Side-chain preferences of a nanobody designed against a putative serine/threonine protein kinase

The starting design is a 114-residue nanobody (VHH) that sits on a largely helical surface of a putative serine/threonine protein kinase, whose sequence here may represent a single domain. All structures and binding effects described are computed predictions, with no experimental measurement behind them.

Target: MTRCGTPAWTAPEIIRGEKYSEKADLYSFGVVMWEMLTRKQPYAGRNFMGVSLDVLEGKRPQIPQDCPAEYKKIMKKCWHNKPEKRPKMEDVVTFLDSLIGEDNDRDQP

Starting nanobody: QVQLVESGGGLVQVGGSLRLSCVVSGSSIRLKVMGWYRQAPGKRREMVADIGFVGLTDYAGSVKGRFTISRDNAKKTSYLQMNNVKPEDTGVYYCRLENYYDYWGQGTQVTVSS

Modelled complex:
């Protein structure tokens, strides 16, 4: 089951049946960033209804203390309850390119 | 090895402006969050503003609309532009560089007088 069976990755406005935009994809991506960081399943041990309620209440997967600060900042903004507070996709892409691209801080702003 | 050096602090009249700078040496700032915190006498150090490597900012509610954080990655510098300052903005302002570990500057005093 895609979105109906996967509420952990579903933006709260979609769960509520509200109008949504491409910002809903940013929410899903924030959860994916958490999965890449932790290699764990989000909301482990919760059933479908429990996860849906947690998402709607603003509960999010626990971020480990050793998470890099920029990664944490972007991840938290991506899964913000309010779509308008989520970053632009190009900011997230820029960050990801920085992680896997050239690492030369003398030449990059 | 890592040093954060704040500058630009001093006396400023209520309603005035002041620009703080923080220069980082001995470390890359790539993928790190740069921030400004402040501490008034008898109070806990509180966040004022921070800015991520890709430019995403956050502000404390008490300064939003009055203060602007920016960074110049080529110069390894962050700036805090303080406009329309109020007496409650008085305190020691500390620069922070954040990733896995935090680095702090020594602080610069800002005093708002009437």
């Amino acid at each position: 089951m895609t979105r109906c069976g996967t509420p952990a990755w579903t933006a709260p406005e979609i769960i509520r049946g509200e109008k949504y935009s491409e910002k809903a994809d940013l929410y899903s991506f924030g959860v994916v960033m958490w999965e890449m960081l932790t290699r764990k399943q989000p909301y482990a041990g919760r059933n479908f209804m429990g996860v849906s309620l947690d998402v709607l209440e603003g509960k999010r997967p626990q971020i480990p203390q050793d998470c890099p600060a920029e990664y944490k900042k972007i991840m938290k903004k991506c899964w913000h309850n309010k779509p308008e507070k989520r970053p632009k996709m190009e900011d997230v892409v820029t960050f990801l390119d920085s992680l896997i691209g050239e690492d030369n801080d003398r030449d990059q702003p | 090895q890592v040093q954060l050096v704040e500058s630009g602090g001093g006396l400023v009249q209520v309603g005035g402006s002041l620009r703080l700078s923080c220069v980082v040496s001995g470390s890359s700032i790539r993928l790190k969050v740069m921030g400004w915190y402040r501490q008034a006498p008898g109070k806990r150090r509180e966040m004022v503003a921070d800015i991520g490597f890709v430019g995403l900012t956050d502000y404390a509610g008490s300064v939003k609309g009055r203060f602007t954080i920016s960074r110049d990655n080529a110069k390894k510098t962050s700036y805090l532009q303080m406009n329309n300052v109020k007496p409650e903005d008085t305190g020691v302002y500390y620069c922070r560089l954040e990733n896995y570990y935090d680095y702090w500057g020594q602080g610069t005093q800002v005093t708002v007088s009437s």

Residues are numbered sequentially along each chain, not by an antibody scheme. The binder's three complementarity-determining regions (CDRs) all reach the target. CDR1 lies against the target's Ala69, Phe95 and Ser98. CDR2 forms backbone hydrogen bonds to target Glu70 and salt bridges to Lys73 and Lys77, while CDR3 meets the stretch from target Asp66 to Ala69. The binder's framework Lys64 lies near a like charge, target Lys85.

Each step introduces mutations into the parent sequence, meaning the best design so far, and is compared with it. Mutated positions always belong to the binder.

1. Tyrosine in place of Gly52 and glutamate in place of Leu56, both in CDR2, give a large predicted loss. Gly52 grazes target Glu70 and Lys73, and Leu56 rests against target Lys77, Pro87 and Asp91. The variant cannot be placed reliably, so its contacts are unknown. A ring may not fit where glycine sits, and glutamate brings a negative charge toward Asp91.

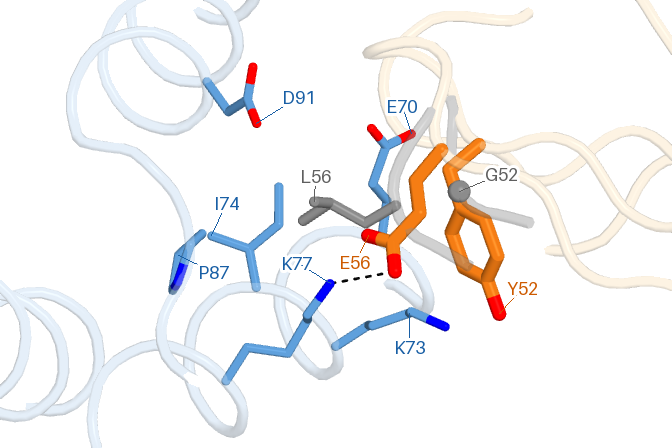
Glutamate in place of Leu56 and tyrosine in place of Gly52 near target Glu70, Lys73, Lys77 and Asp91, with old side chains gray, new ones orange and target residues blue. Only one of the repeated predictions is pictured each time, with dashes for its possible hydrogen bonds; only those that persist from model to model count as bonds in the text.

2. With tyrosine in place of Leu31 in CDR1 and leucine in place of Phe53 in CDR2, the design is a much poorer predicted binder. Leu31 lies against target Phe95 and Ser98, while Phe53 covers target Glu70 and bonds to it through its backbone. No dependable model emerges; added bulk at 31 or the missing ring at 53 could be responsible.

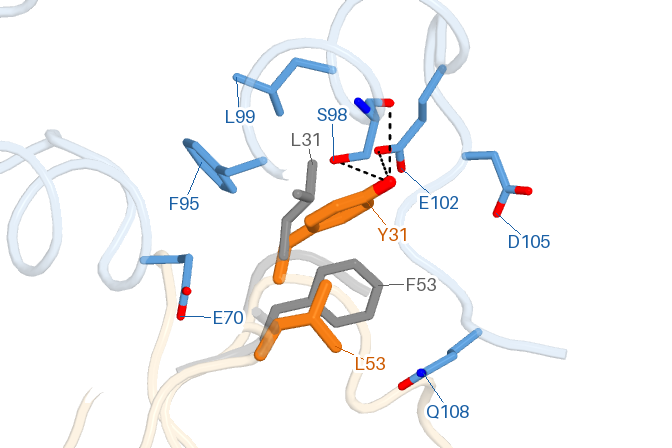
Tyrosine in place of Leu31 and leucine in place of Phe53, with target Glu70, Phe95 and Ser98.

3. Isoleucine in place of Asp50 and glycine in place of Asp58 are predicted to impair binding severely. Both CDR2 aspartates form salt bridges with target Lys73, and Asp58 also reaches Lys77. Neither replacement can balance a lysine's charge, which plausibly explains why the variant finds no settled position.

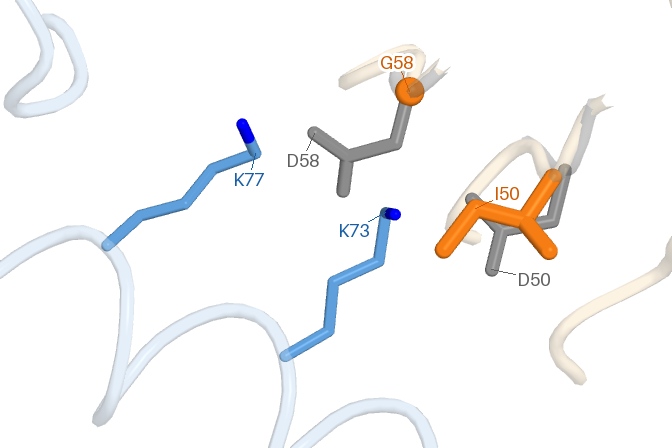
Glycine in place of Asp58 and isoleucine in place of Asp50, overlaid on the parent's pose beside target Lys73 and Lys77.

4. A large predicted loss follows from serine in place of Asp50 and serine in place of Glu98. The first removes a salt bridge to target Lys73; the second shortens a CDR3 side chain that leans on target Ala69. The resulting placement is uncertain, but polarity alone may be no substitute for aspartate's charge and shape.

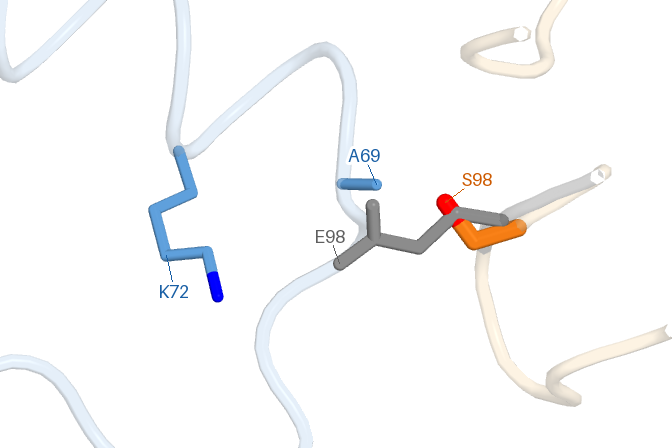
Serine in place of Glu98, overlaid on the parent's pose near target Ala69 and Lys72.

5. Glutamate in place of Asp50, with asparagine in place of Gly52, makes a far poorer predicted binder, without a reliable binding geometry. Glutamate retains the charge that pairs with target Lys73 but extends it by one carbon. Either that reach is unsuitable, or asparagine crowds the space beside target Glu70 and Lys73.

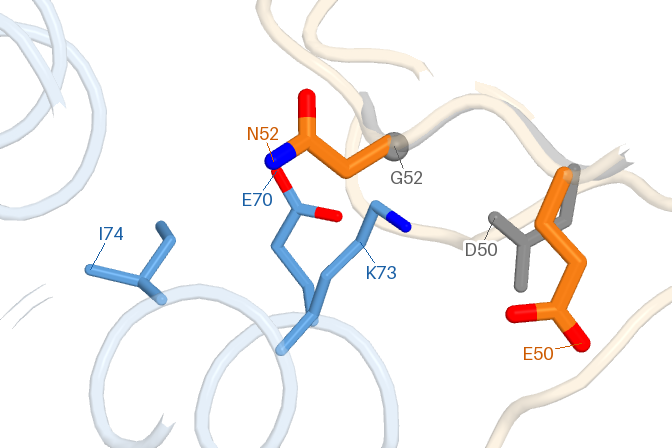
Asparagine in place of Gly52 and glutamate in place of Asp50, overlaid on the parent's pose with target Glu70, Lys73 and Ile74.

6. Glutamate in place of Gly52 and proline in place of Thr57 are predicted to impair binding greatly. Both original residues make only marginal contact, Gly52 with target Glu70 and Lys73, and Thr57 with target Lys73 and Lys77. The complex becomes ill-defined, perhaps because losing glycine and adding proline both restrict the shapes CDR2 can adopt.

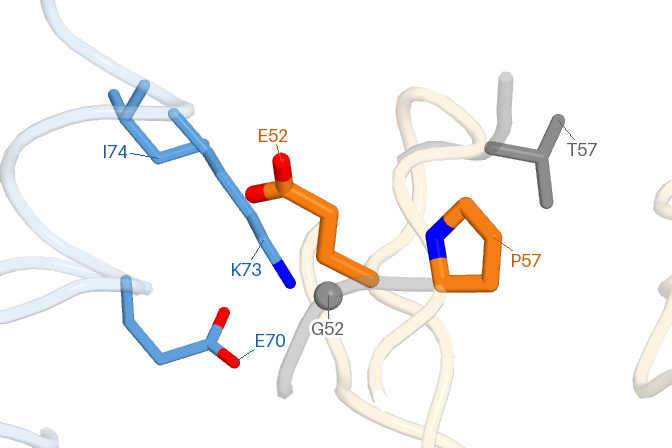
Glutamate in place of Gly52 and proline in place of Thr57, near target Glu70, Lys73 and Ile74.

7. Glycine in place of Ser28 and alanine in place of Val54 bring a large predicted loss. Ser28, in CDR1, has no persistent contact, whereas Val54 sits against target Thr94 and Phe95 and bonds to Glu70 through its backbone. Although the variant's placement is unresolved, alanine may underfill this site, and glycine may loosen CDR1.

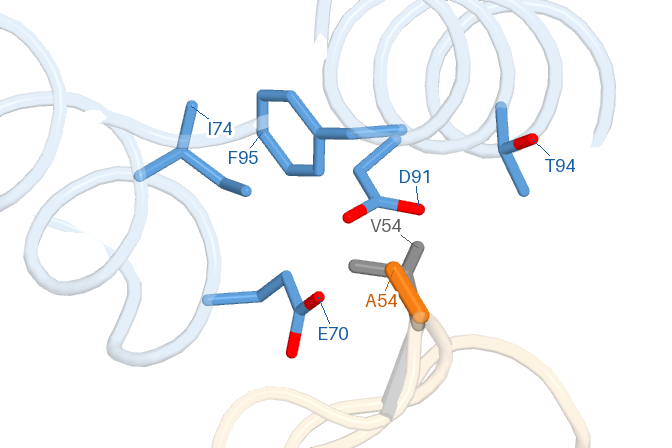
Alanine in place of Val54, with target Glu70, Thr94 and Phe95.

8. The variant with glutamate in place of Phe53 and tyrosine in place of Asn99 is a much poorer predicted binder. It yields no trustworthy arrangement. Glutamate would replace the ring over target Glu70 with a repelling charge, while tyrosine could disturb the hydrogen bond from Asn99, in CDR3, to the backbone of target Ala69.

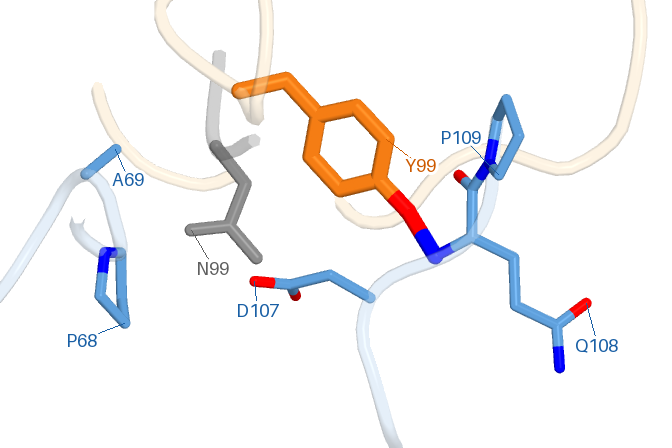
Tyrosine in place of Asn99, near target Pro68 and Ala69.

9. Isoleucine in place of Val54 and glutamate in place of Asp58 are predicted to impair binding sharply. Each adds just one carbon, the first at the contact with target Thr94 and Phe95, the second at the salt bridges to target Lys73 and Lys77. That no stable placement survives suggests at least one site is sensitive to size.

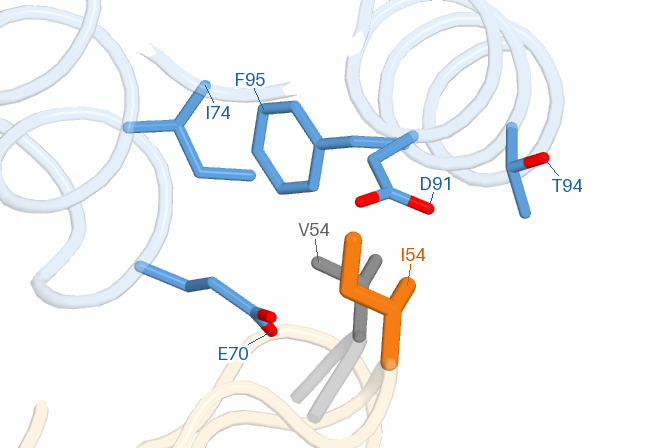
Isoleucine in place of Val54, with target Ile74, Thr94 and Phe95.

10. Aspartate in place of Arg30 and phenylalanine in place of Leu56 produce a large predicted loss and an indeterminate complex. Arg30, in CDR1, lies along target Ser98 and hydrogen-bonds to its backbone, which the short, acidic aspartate is unlikely to reproduce. Phenylalanine remains hydrophobic but may fit less well than leucine among target Lys77, Pro87 and Asp91.

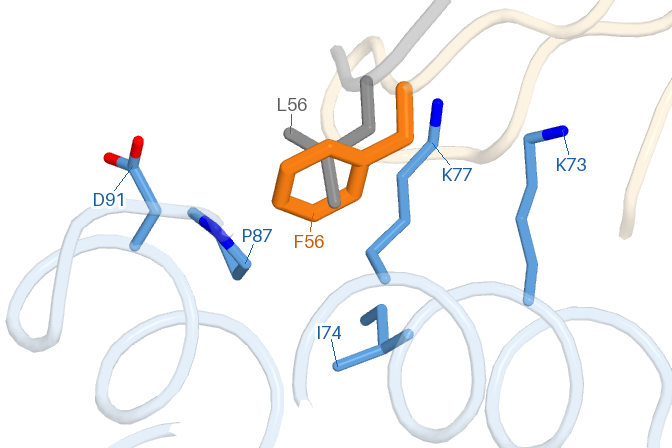
Phenylalanine in place of Leu56, with target Lys77, Pro87 and Asp91.

11. Tyrosine in place of Val54 and arginine in place of Tyr100 make a poorer predicted binder. Its contacts cannot be assigned with confidence. Tyrosine may be the wrong size for valine's site at target Thr94 and Phe95, and arginine removes the CDR3 ring that rests on target Asp66 and Pro68.

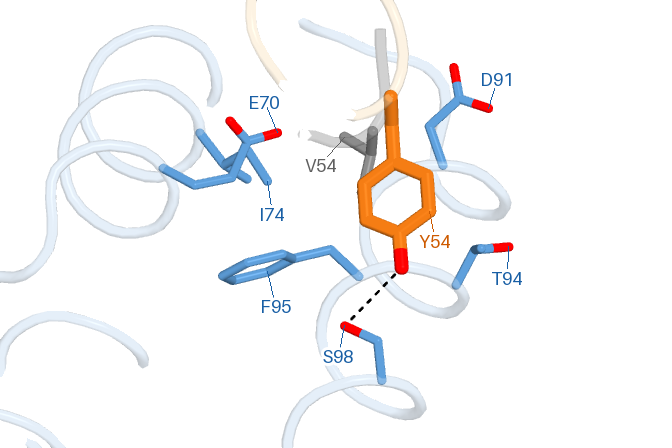
Tyrosine in place of Val54, near target Glu70, Thr94 and Phe95.

12. Arginine in place of Leu56 and leucine in place of Tyr100 are predicted to impair binding heavily. No convincing placement is found. Arginine would introduce a long, charged chain beside target Lys77, and leucine lacks the flat face that tyrosine offers target Pro68. None of the first twelve steps is carried forward.

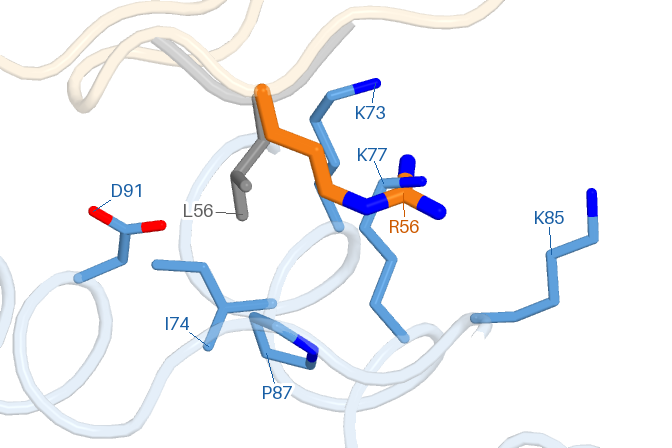
Arginine in place of Leu56, overlaid on the parent's pose near target Lys77, Pro87 and Asp91.

13. Tyrosine in place of Phe53 and glycine in place of Tyr101 are predicted to improve binding. Tyr53 keeps both the ring contact and the backbone hydrogen bond with target Glu70, and CDR3 position 101 has no lasting contact before or after. The binder's Asn99 loses its original hydrogen bond to target Ala69, although the two are linked backbone to backbone. These contacts do not explain the gain, and neither mutation can be credited alone. Both enter the parent sequence.

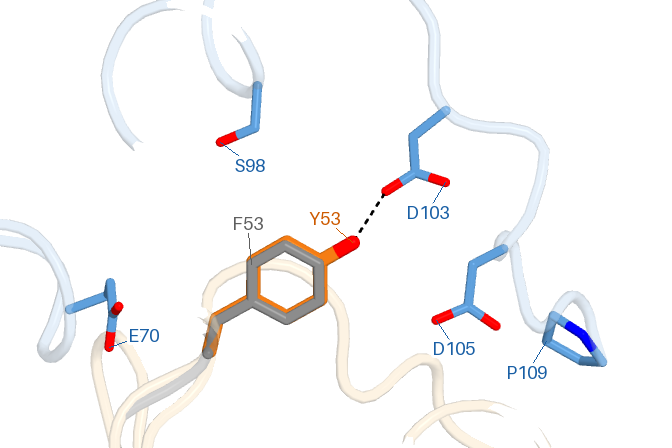
Tyrosine in place of Phe53, with target Glu70 and Ser98.

14. Asparagine in place of Lys32, in CDR1, and methionine in place of Asn99 give a large predicted loss. Lys32 brushes target Glu70, and Asn32 brushes both Ala69 and Glu70. Met99 preserves the backbone bond with Ala69, while the binder's Leu31 gains contact with target Pro68 and backbone bonds with Ala69 and Glu70. The contacts leave the loss unexplained, though removing a positive charge near Glu70 may contribute. The parent sequence stands.

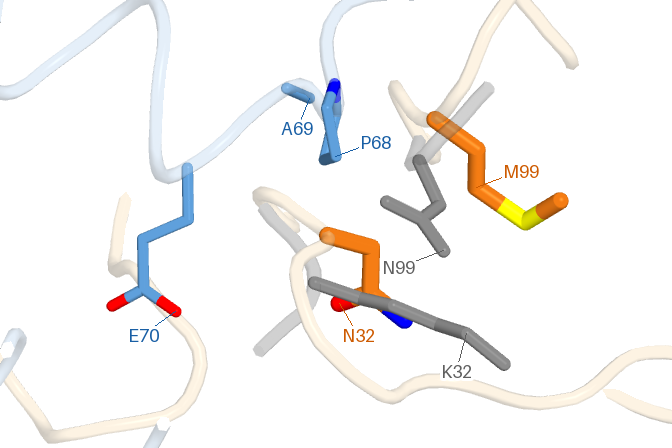
Methionine in place of Asn99 and asparagine in place of Lys32, with target Pro68, Ala69 and Glu70.

15. With methionine in place of Arg30 and glycine in place of Tyr100, the design is a poorer predicted binder. Met30 touches target Ser98 but lacks arginine's hydrogen bond. Gly100 gives up the contacts with target Asp66, Cys67 and Pro68, and the neighboring Asn99 loses its backbone bond to target Ala69. Both CDR1 and CDR3 thus appear less firmly anchored, and the mutations are discarded.

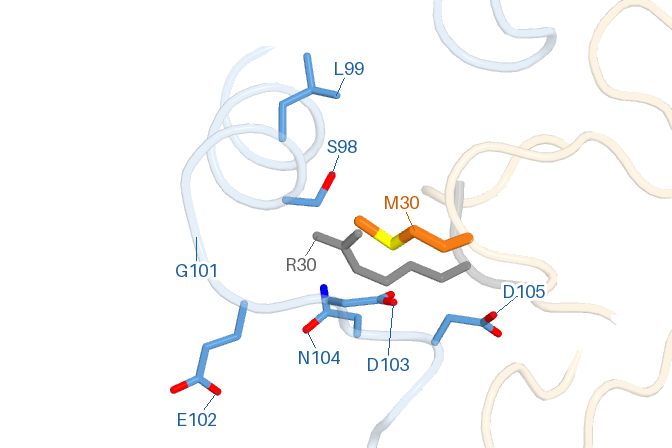
Methionine in place of Arg30, near target Ser98, Leu99 and Glu102.

16. Arginine in place of Gly26, in CDR1, and serine in place of Asp102, in CDR3, yield a predicted gain. Neither position contacts the target consistently, before or after, so direct contacts offer no explanation. Both mutations make the binder more positive, which might suit the target's acidic C-terminal tail. Both join the parent sequence.

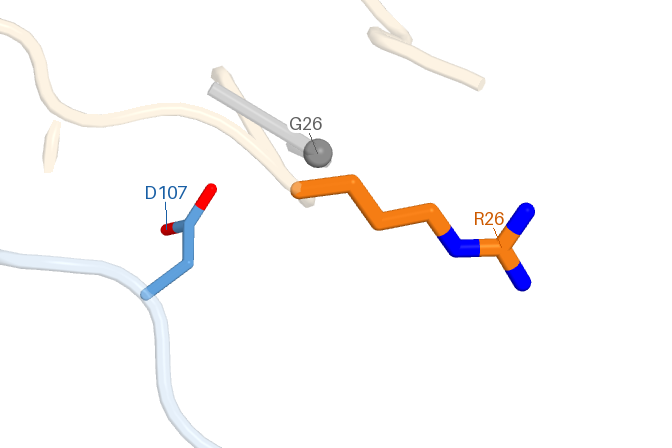
Arginine in place of Gly26, with target Asp107.

17. Tyrosine in place of Asp50 and histidine in place of Asn99 are predicted to impair binding severely, leaving no credible placement. Tyrosine cannot form the salt bridge with target Lys73, and histidine alters the residue whose backbone bonds to target Ala69. The result again suggests a need for a short acid at 50, and the parent sequence is retained.

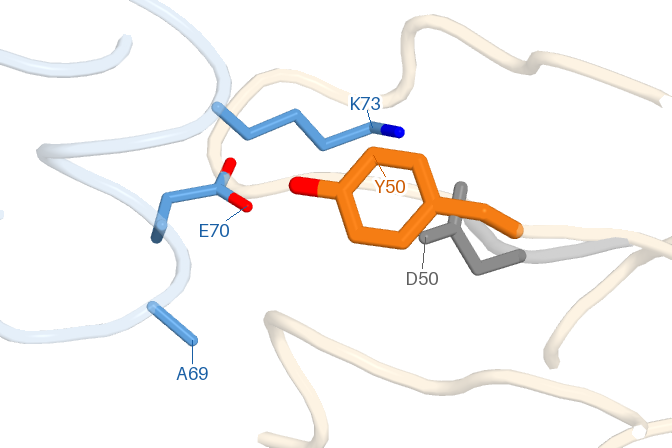
Tyrosine in place of Asp50, overlaid on the parent's pose beside target Ala69, Glu70 and Lys73.

18. Histidine in place of Ser27, in CDR1, and histidine in place of Val54 result in a predicted loss. Ser27 has no regular partner, whereas His27 touches and hydrogen-bonds to target Asp107. His54 retains the backbone bond to target Glu70 and contact with Phe95, adding a side-chain bond to Glu70 but losing Thr94. The binder's Leu56 shifts from target Pro87 to Ile74. The new hydrogen bonds apparently fail to offset an altered CDR2 fit, and neither mutation is kept.

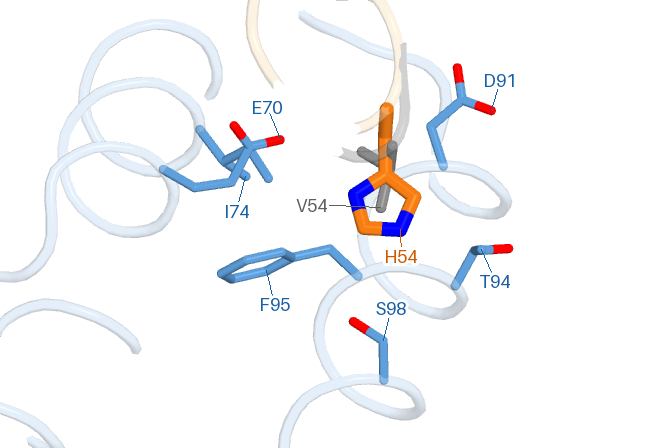
Histidine in place of Val54, with target Glu70, Ile74, Thr94 and Phe95.

The best design comes from step 16 and carries Arg26, Tyr53, Gly101 and Ser102. It is a far better predicted binder than the starting design, with an interface modelled at moderate confidence.

Final nanobody: QVQLVESGGGLVQVGGSLRLSCVVSRSSIRLKVMGWYRQAPGKRREMVADIGYVGLTDYAGSVKGRFTISRDNAKKTSYLQMNNVKPEDTGVYYCRLENYGSYWGQGTQVTVSS

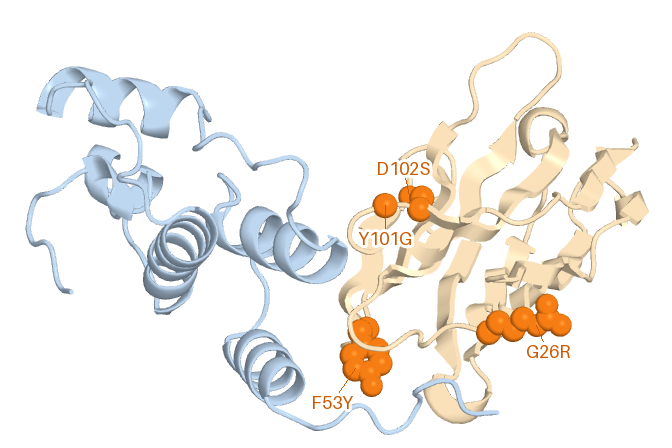
The whole final complex, with the target pale blue, the binder pale orange and side chains that differ from the start as orange spheres.

Because mutations come in pairs, preferences at single positions remain inferences. In CDR2, the predictions favor short acids at binder positions 50 and 58 facing target Lys73 and Lys77, glycine at 52, and an aromatic ring at 53 over target Glu70. They also favor valine at 54 against target Thr94 and Phe95, and leucine at 56 against target Lys77 and Pro87. On either side, the favored binder residues are Arg30 bonding to target Ser98, Leu31 against target Phe95 and Leu99, Asn99 bonded to target Ala69, and Tyr100 covering target Asp66 to Pro68.

The predictions argue against neutralizing or lengthening the aspartates, adding a side chain at 52, resizing the residues at 54 and 56, or removing the rings at 53 and 100. Extra hydrogen bonds do not ensure a predicted gain. What this target appears to favor is an intact contact core, with mutations that preserve its chemistry or lie outside it.